# Fitting a helical minibinder to a Streptomyces STAS domain

How does a binder cover a protein surface where greasy side chains lie among charged and polar ones? It has to bury the former while leaving the latter with partners or access to water. A STAS domain-containing protein from Streptomyces poses this problem for a 64-residue minibinder that meets it with two helices.

All structures and outcomes here are computed by a structural model, so the effects are plausible but untested.

Target sequence: MTTSTSPGQQLPLAISADDERVIVTFHGVLYSSMALALEEQLQDPRLSGSREWLFDMGAVERIDLVCAYALLRVAGAAAAPSVRVTHANRRVERTLHHAGLHAVATFDA

Starting binder: SSEEAAITAAFYRVYREFLRMKAEAAEEGEEDEELEEELEEFFDRELAPVRDAMLEYLKKRRAQ

The predicted pose of the binder on its target:
């Protein structure tokens, strides 16, 4: 039984925010089956209320293409913030680039 | 905007089709890396024009 949040959708991410930016820390594997839940969780008002988003991929082993497209759509939604992706491994970065995320985000090493 | 909404709807249509195909494959116990790659290629072919439309929309919107 769930409560006021969606604990039944246990996505491998955590959102942390202050007044200046939001950090979305991903970990493990982002499977294609998670894409819609990922879209929903990233509608969190902490993201829309921030002008800077950081996607921390340092603990991510792999991201399925559908999830990469979901990140592109979310990052490209109305309030076009400054989006950065950090620590993506080579496979993850290739998938994110293929989906087009580099058009809306800066990739840091 | 109606253009943004149409793009979002197109993403969701392709998401739902892909997830349906994934669920069918899982029912058969066929989810492995080779099948995942096949499904991703199909999904990418279906979504690429939607992505391209979104990127063009974003370029127009972010031009100053």
């Amino acid at each position: 039984m769930t409560t006021s949040t969606s604990p039944g959708q246990q996505l491998p991410l955590a959102i942390s925010a202050d007044d200046e930016r939001v950090i979305v820390t991903f970990h493990g594997v982002l499977y294609s089956s998670m894409a819609l839940a990922l879209e929903e969780q990233l509608q969190d008002p902490r993201l829309s209320g921030s002008r800077e988003w950081l996607f921390d991929m340092g603990a991510v082993e792999r991201i399925d293409l559908v999830c990469a497209y979901a990140l592109l759509r979310v990052a490209g939604a109305a309030a076009a913030p400054s989006v950065r992706v950090t620590h993506a491994n080579r496979r993850v970065e290739r998938t994110l680039h293929h989906a087009g995320l580099h058009a809306v985000a800066t990739f840091d090493a | 905007s109606s253009e943004e909404a149409a793009i979002t709807a197109a993403f969701y249509r392709v998401y739902r089709e892909f997830l349906r195909m994934k669920a069918e494959a899982a029912e058969e116990g066929e989810e492995d890396e080779e099948l995942e790659e096949e499904l991703e290629e199909f999904f990418d072919r279906e979504l690429a024009p939607v992505r391209d439309a979104m990127l063009e929309y974003l370029k127009k919107r972010r031009a100053q």

Substitutions are always in the binder. Each design is built from, and compared with, the incumbent, meaning the best design so far.

## Design 1

Q: What follows from E4->D/F11->M, both in helix 1?

A: The design is a far poorer predicted binder. In the incumbent, E4 hydrogen-bonds to the backbone of target A78, and F11 rests against target Y69 and R73. The model cannot place the variant reliably. Aspartate's shorter reach or the missing ring could be responsible.

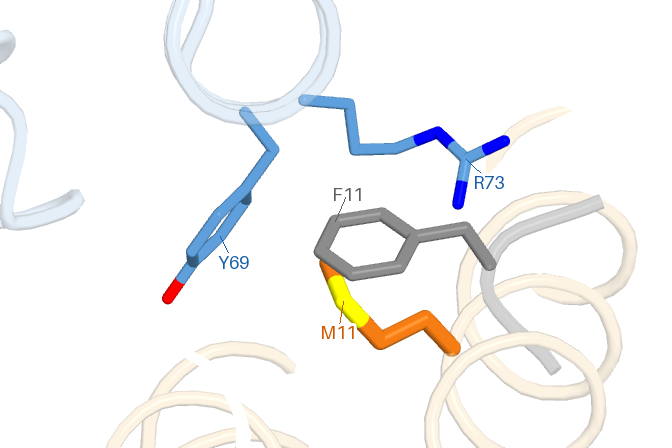
F11->M beside target Y69 and R73, with the old side chain gray, the new one orange and target residues blue. Only one of the repeated predictions is pictured each time, with dashes for its possible hydrogen bonds; the discussion ignores those that don't recur across predictions.

## Design 2

Q: How does Y12->D/E36->N, one substitution in each helix, fare?

A: It comes out behind in the prediction. Y12 covers target L36, E39 and R73, whereas D12 makes only a salt bridge with R73. N36 removes a negative charge near target D64, but binder Y15 loses its hydrogen bond to target E39. The better charge pairing apparently does not repay the lost coverage.

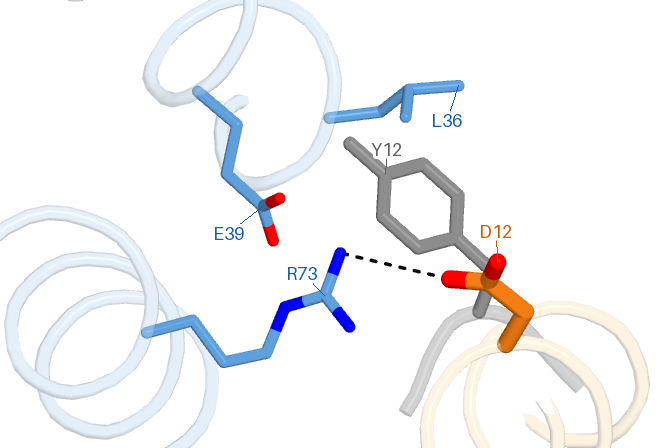
Y12->D with target L36, E39 and R73.

## Design 3

Q: What is the effect of Y15->K/K22->V in helix 1?

A: The pair is predicted to be severely damaging. Y15 lies among target L36, V66 and A70 and hydrogen-bonds to target E39, while K22 only grazes target S32. No dependable binding mode emerges. Lysine could pair with E39, but probably makes a poor substitute for a ring among nonpolar neighbours.

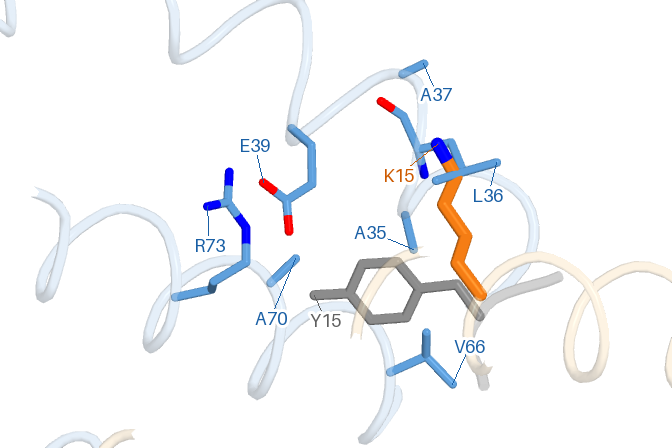
Y15->K laid onto the earlier pose, near target L36, E39, V66 and A70.

## Design 4

Q: What happens with L58->R/R62->H, near the end of helix 2?

A: This is a better predicted binder and becomes the incumbent. L58 touches target G76, and R58 keeps that contact while extending to target V104. H62 gives up the faint contacts of R62 with target A75 and V104. Arginine's long hydrocarbon stem may suit this shallow surface, though neither substitution is tested alone.

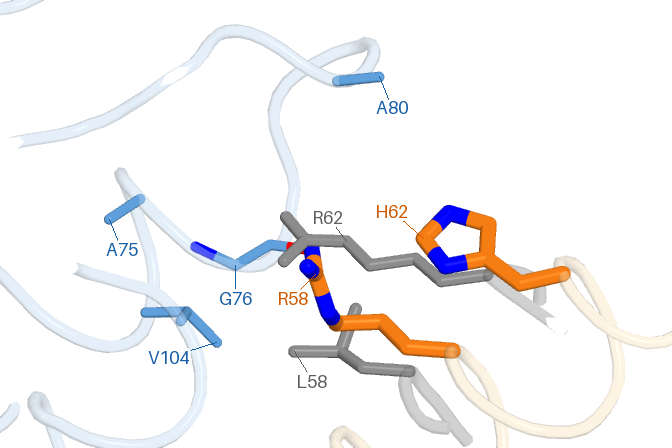
L58->R/R62->H with target A75, G76, A80 and V104.

## Design 5

Q: How does R16->Q/E40->Y, spanning both helices, compare?

A: It scores far below the incumbent. R16 only brushes target L36, and E40 sits near the like-charged target D64. Removing that repulsion looks attractive, yet the variant's placement becomes uncertain. Tyrosine may be too bulky here, but the contacts do not settle the cause.

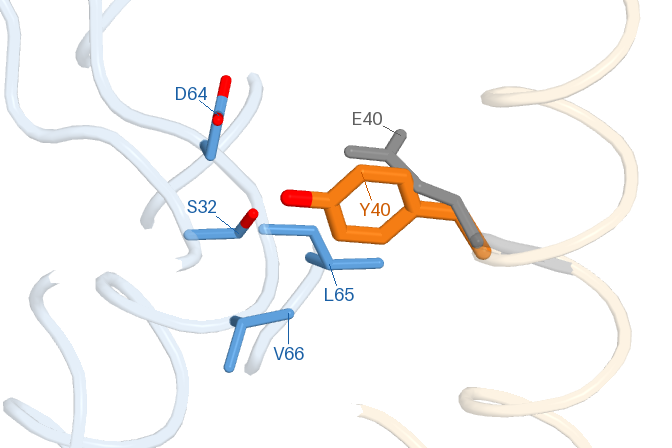
E40->Y laid onto the earlier pose, near target D64, L65 and V66.

## Design 6

Q: What comes of F43->L/R58->L in helix 2?

A: The pair is expected to hurt badly. F43 sits against target V66 and Y69, whereas L43 makes only glancing contact with target L65 and V66. L58 retains target G76 but loses V104. The binder shifts, and its Y12 and Y15 part from target E39. Since L58 served in the starting design, the lost ring is the likelier cause.

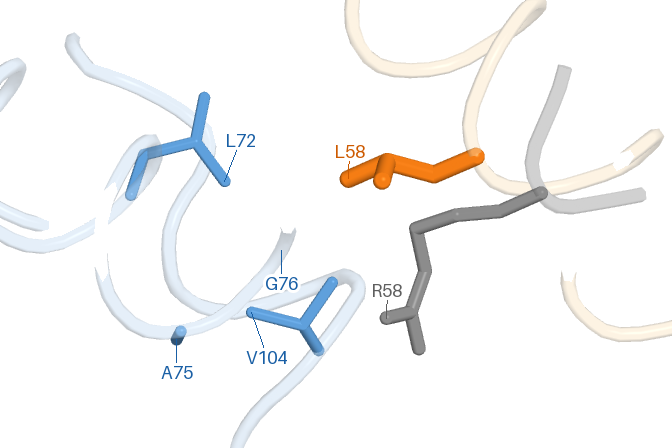
R58->L with target L72, A75, G76 and V104.

## Design 7

Q: Where does Y15->I/F43->V/D44->R/R58->Q stand?

A: It falls far behind in the prediction. I15 touches target L36 and V66 but cannot make tyrosine's hydrogen bonds to target E39 and the A70 backbone. V43 still reaches target V66 and Y69. R44 touches target H98 without the hydrogen bonds D44 makes to H98 and Y69. Q58 bonds to the backbone of target G76 but loses V104. Lost polar pairings and smaller nonpolar side chains may both contribute.

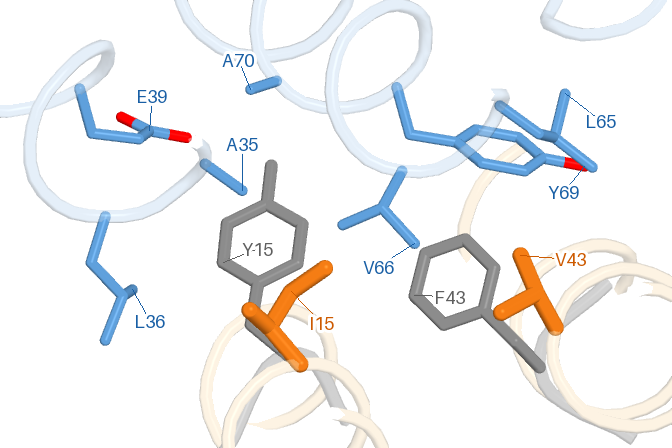
Y15->I/F43->V with target L36, E39, L65, V66 and Y69.

## Design 8

Q: What does the model make of F11->V/F43->L?

A: The result is a much poorer predicted binder, with no trustworthy placement. In the incumbent, F11 lies against target R73, and F43 against target V66 and Y69. Both replacements remain hydrophobic, which suggests that size and a flat face matter at one or both positions.

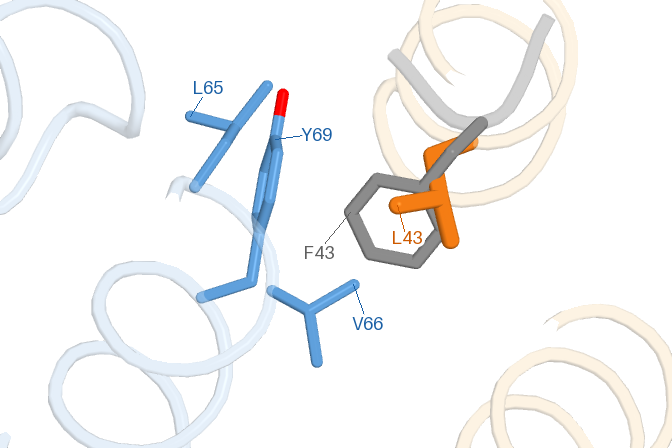
F43->L with target L65, V66 and Y69.

## Design 9

Q: How does Y12->D/F18->A/D44->I/R58->Q turn out?

A: It scores well below the incumbent, by a large margin, and its position on the target is unresolved. The replaced residues span the site: Y12 meets target L36 and E39, F18 target S32 and V66, D44 target Y69 and H98, and R58 target G76 and V104. No single substitution can be blamed.

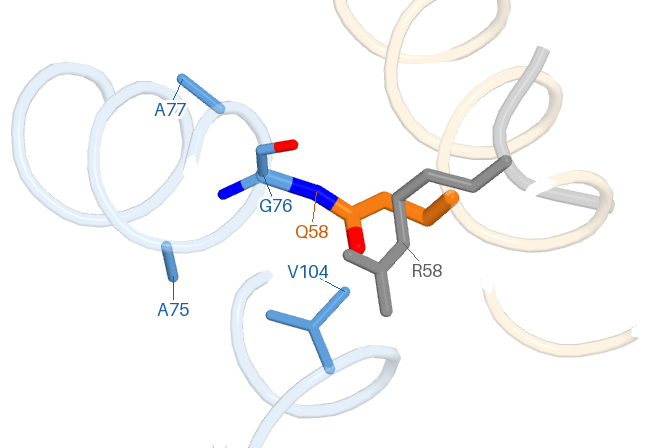
R58->Q with target A75, G76, A77 and V104.

## Design 10

Q: What is predicted for Y15->W/E40->Y, which enlarges a side chain on each helix?

A: The combination is expected to hurt greatly, leaving no convincing complex. Tryptophan is aromatic but lacks the hydroxyl that Y15 can offer target E39, and it may crowd target L36 and A70. Y40, replacing the glutamate near target D64, also appears in design 5 and could account for the loss itself.

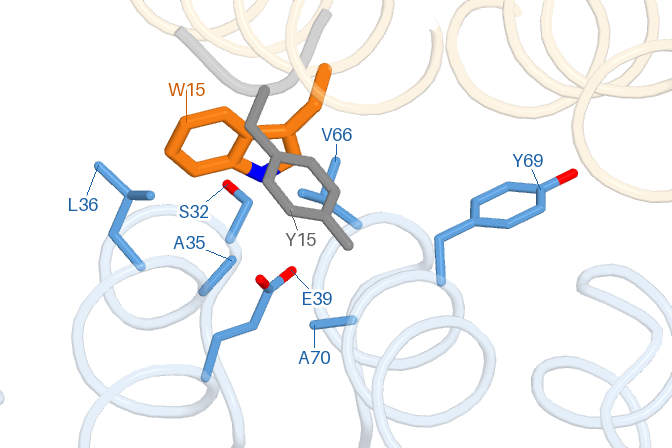
Y15->W with target L36, E39, V66 and A70.

## Design 11

Q: What does Y12->F alone do in helix 1?

A: It is predicted to be advantageous, and this design becomes the incumbent. Y12 touches target L36 and hydrogen-bonds to target E39. F12 forfeits the bond but lies against L36, E39 and target R73, while binder Y15 gains contact with target V66. The ring therefore seems to be what counts, and it may settle better without a hydroxyl.

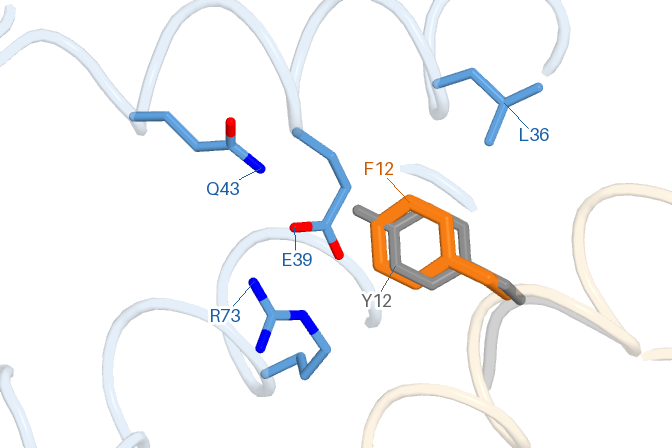
Y12->F with target L36, E39, Q43 and R73.

## Design 12

Q: How does E38->R/F43->Y/D44->I/A48->T, all in helix 2, compare?

A: It comes out far behind in the prediction, without a reliable binding mode. E38 has no lasting target contact, and A48 merely skims target Y69. The likelier causes are the hydroxyl added at position 43, near target V66 and Y69, and the loss of the carboxylate that bonds to target Y69 and H98.

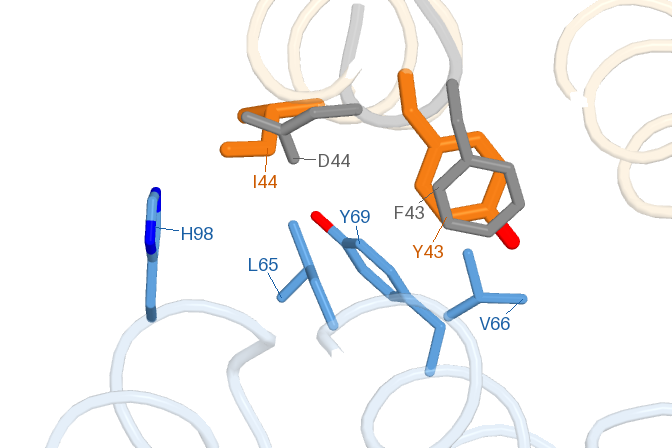
F43->Y/D44->I with target L65, V66, Y69 and H98.

## Design 13

Q: What is the effect of D44->I by itself?

A: It is predicted to be severely damaging. D44 touches target L65 and hydrogen-bonds to target Y69 and H98. Isoleucine might suit L65, but its side chain cannot hydrogen-bond, and the model no longer settles on a complex. A short polar anchor seems necessary here. This substitution could by itself explain designs 9 and 12.

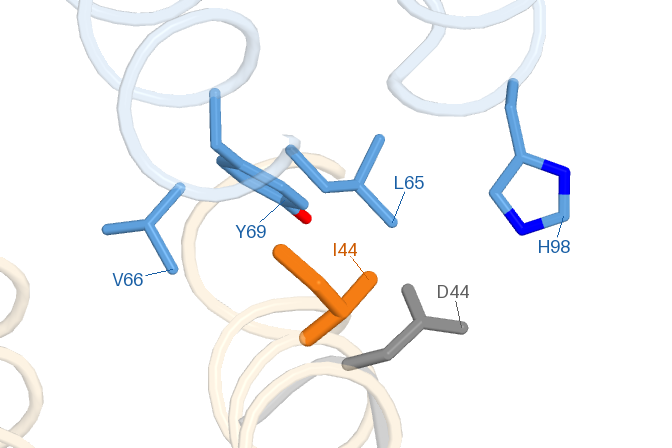
D44->I with target L65, V66, Y69 and H98.

## Design 14

Q: What happens when the substitution is paired, as L19->I/D44->I?

A: The design scores far below the incumbent and cannot be placed with assurance. L19 rests on target S33 and L36, at the other side of the site from target H98. Since D44->I is enough to cause such a loss, little can be learned about I19.

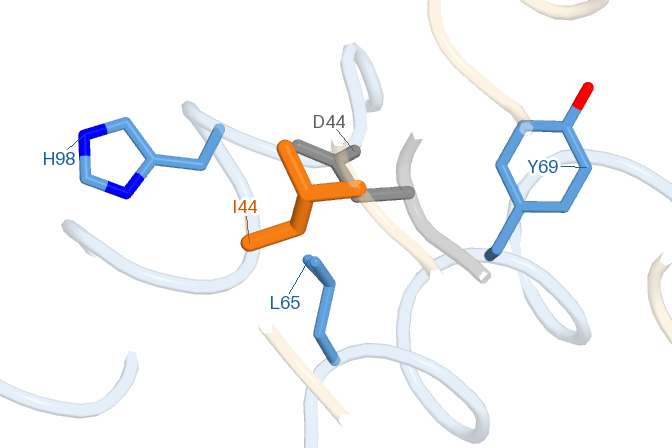
D44->I with target L65, Y69 and H98.

## Design 15

Q: How does F12->L/D44->K/R58->Y/R61->W fare?

A: It is a far poorer predicted binder, with an uncertain position. L12 removes the ring over target L36, E39 and R73, and K44 reverses the charge facing target H98. Bulky rings replace the arginines at target G76, V104 and A78. Losing D44 is a plausible cause, so the other substitutions remain unjudged.

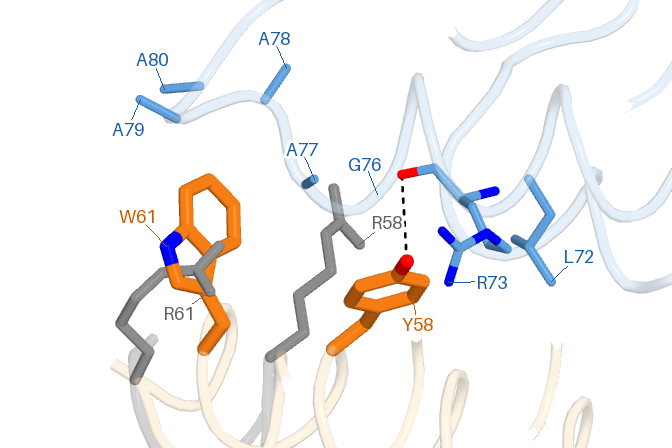
R58->Y/R61->W with target R73, G76, A77 and A78.

## Design 16

Q: What does E4->M alone do at the start of helix 1?

A: It is expected to hurt. E4 hydrogen-bonds to the backbone of target A78, whereas M4 only brushes target A77. Binder T8 also loses target R73, and binder R61 loses A78. A carboxylate with glutamate's reach probably holds this end in place, which would also fit design 1.

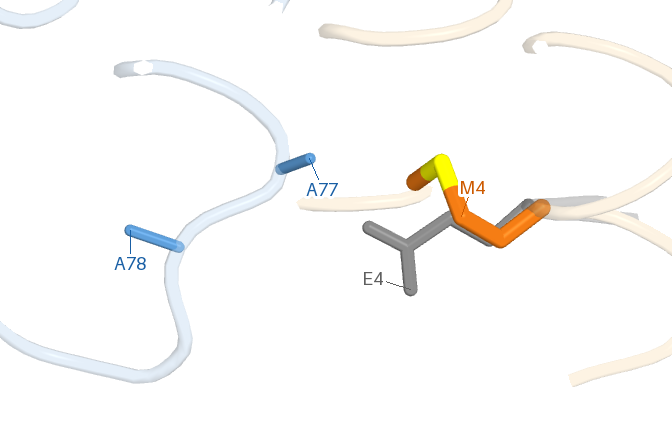
E4->M with target A77 and A78.

## Design 17

Q: Where does T8->E/D44->Y/R58->Y/R61->V stand?

A: It trails far behind in the prediction, and no dependable arrangement is found. T8 touches target R73, so glutamate could in principle form a salt bridge. But the design also replaces D44, the partner of target H98, and the arginines meeting target G76, V104 and A78. Any benefit from E8 is hidden.

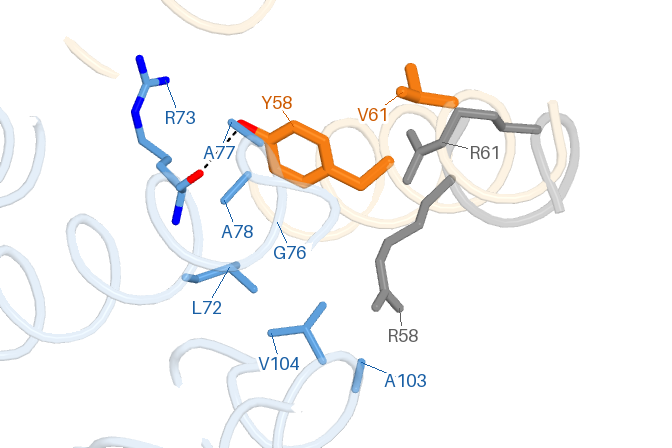
R58->Y/R61->V with target G76, A77, A78 and V104.

## Design 18

Q: What follows from T8->I/R51->G, one substitution in each helix?

A: The pair is predicted to be very damaging, leaving the placement in doubt. R51 lies along target Y69 and L72 and hydrogen-bonds to Y69 and the backbone of target H98 and A99. Glycine offers none of this and tends to weaken helices. It is the likelier cause, although I8 also removes a hydroxyl beside target R73.

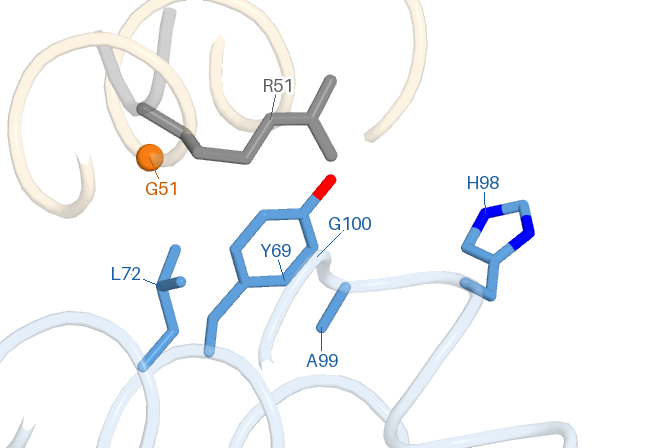
R51->G laid onto the earlier pose, near target Y69, L72, H98 and A99.

## Design 19

Q: How does E3->R/F18->A/L19->I/H62->R compare?

A: It comes out ahead in the prediction and becomes the incumbent. Neither position 3 nor 62 has a steady target contact before or after. A18 gives up target S32 and V66, while I19 keeps target S33 and L36. Binder F11 gains target Y69, and binder E40 gains target H98, though D44 loses its L65 contact and its hydrogen bond to Y69. These mixed changes do not clearly explain the gain.

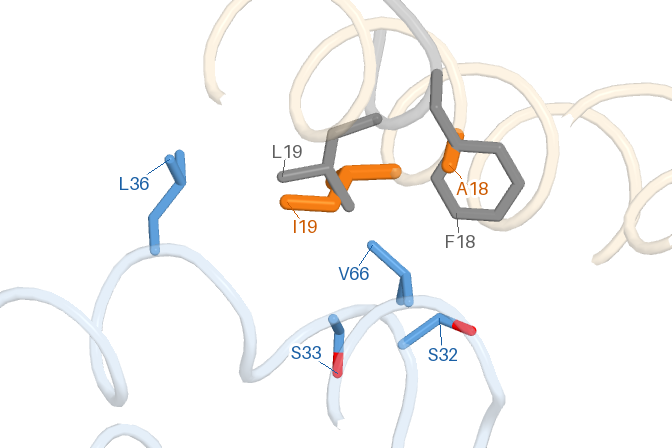
L19->I/F18->A with target S32, S33, L36 and V66.

## What this target wants

Design 19 is the best overall and a far better predicted binder than the start, with a confidently modelled interface. It carries E3->R/Y12->F/F18->A/L19->I/L58->R, with position 62 back to arginine.

Final binder: SSREAAITAAFFRVYREAIRMKAEAAEEGEEDEELEEELEEFFDRELAPVRDAMLEYRKKRRAQ

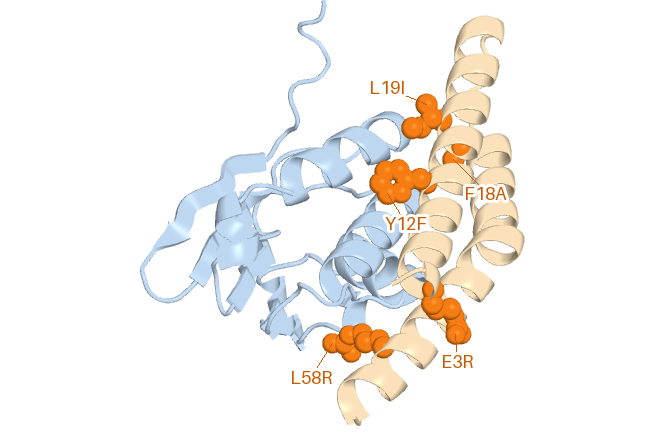
The final complex, with the target pale blue, the binder pale orange and side chains that differ from the start as orange spheres.

The predictions favor an aromatic core: binder F11, F12, Y15 and F43 covering target L36, V66, Y69 and the stem of R73. Phenylalanine is preferred to tyrosine at position 12, while Y15 supplies a hydrogen bond to target E39. Support for the other rings comes from designs with several substitutions. The ring at 18 is dispensable in the final setting, and position 19 accepts leucine or isoleucine.

Around that core, the predictions favor polar anchors. Binder D44 bonds to target H98 and E4 to the backbone of target A78, and each is supported by a single substitution. R51, bonding to the backbone of target H98 and A99, and R58, reaching target G76 and V104, look useful on less direct evidence.

The model argues against nonpolar replacements for D44 or E4 and, more tentatively, against shrinking the core rings, putting glycine at 51 or tyrosine at 40, or trading the ring at 12 for a salt bridge.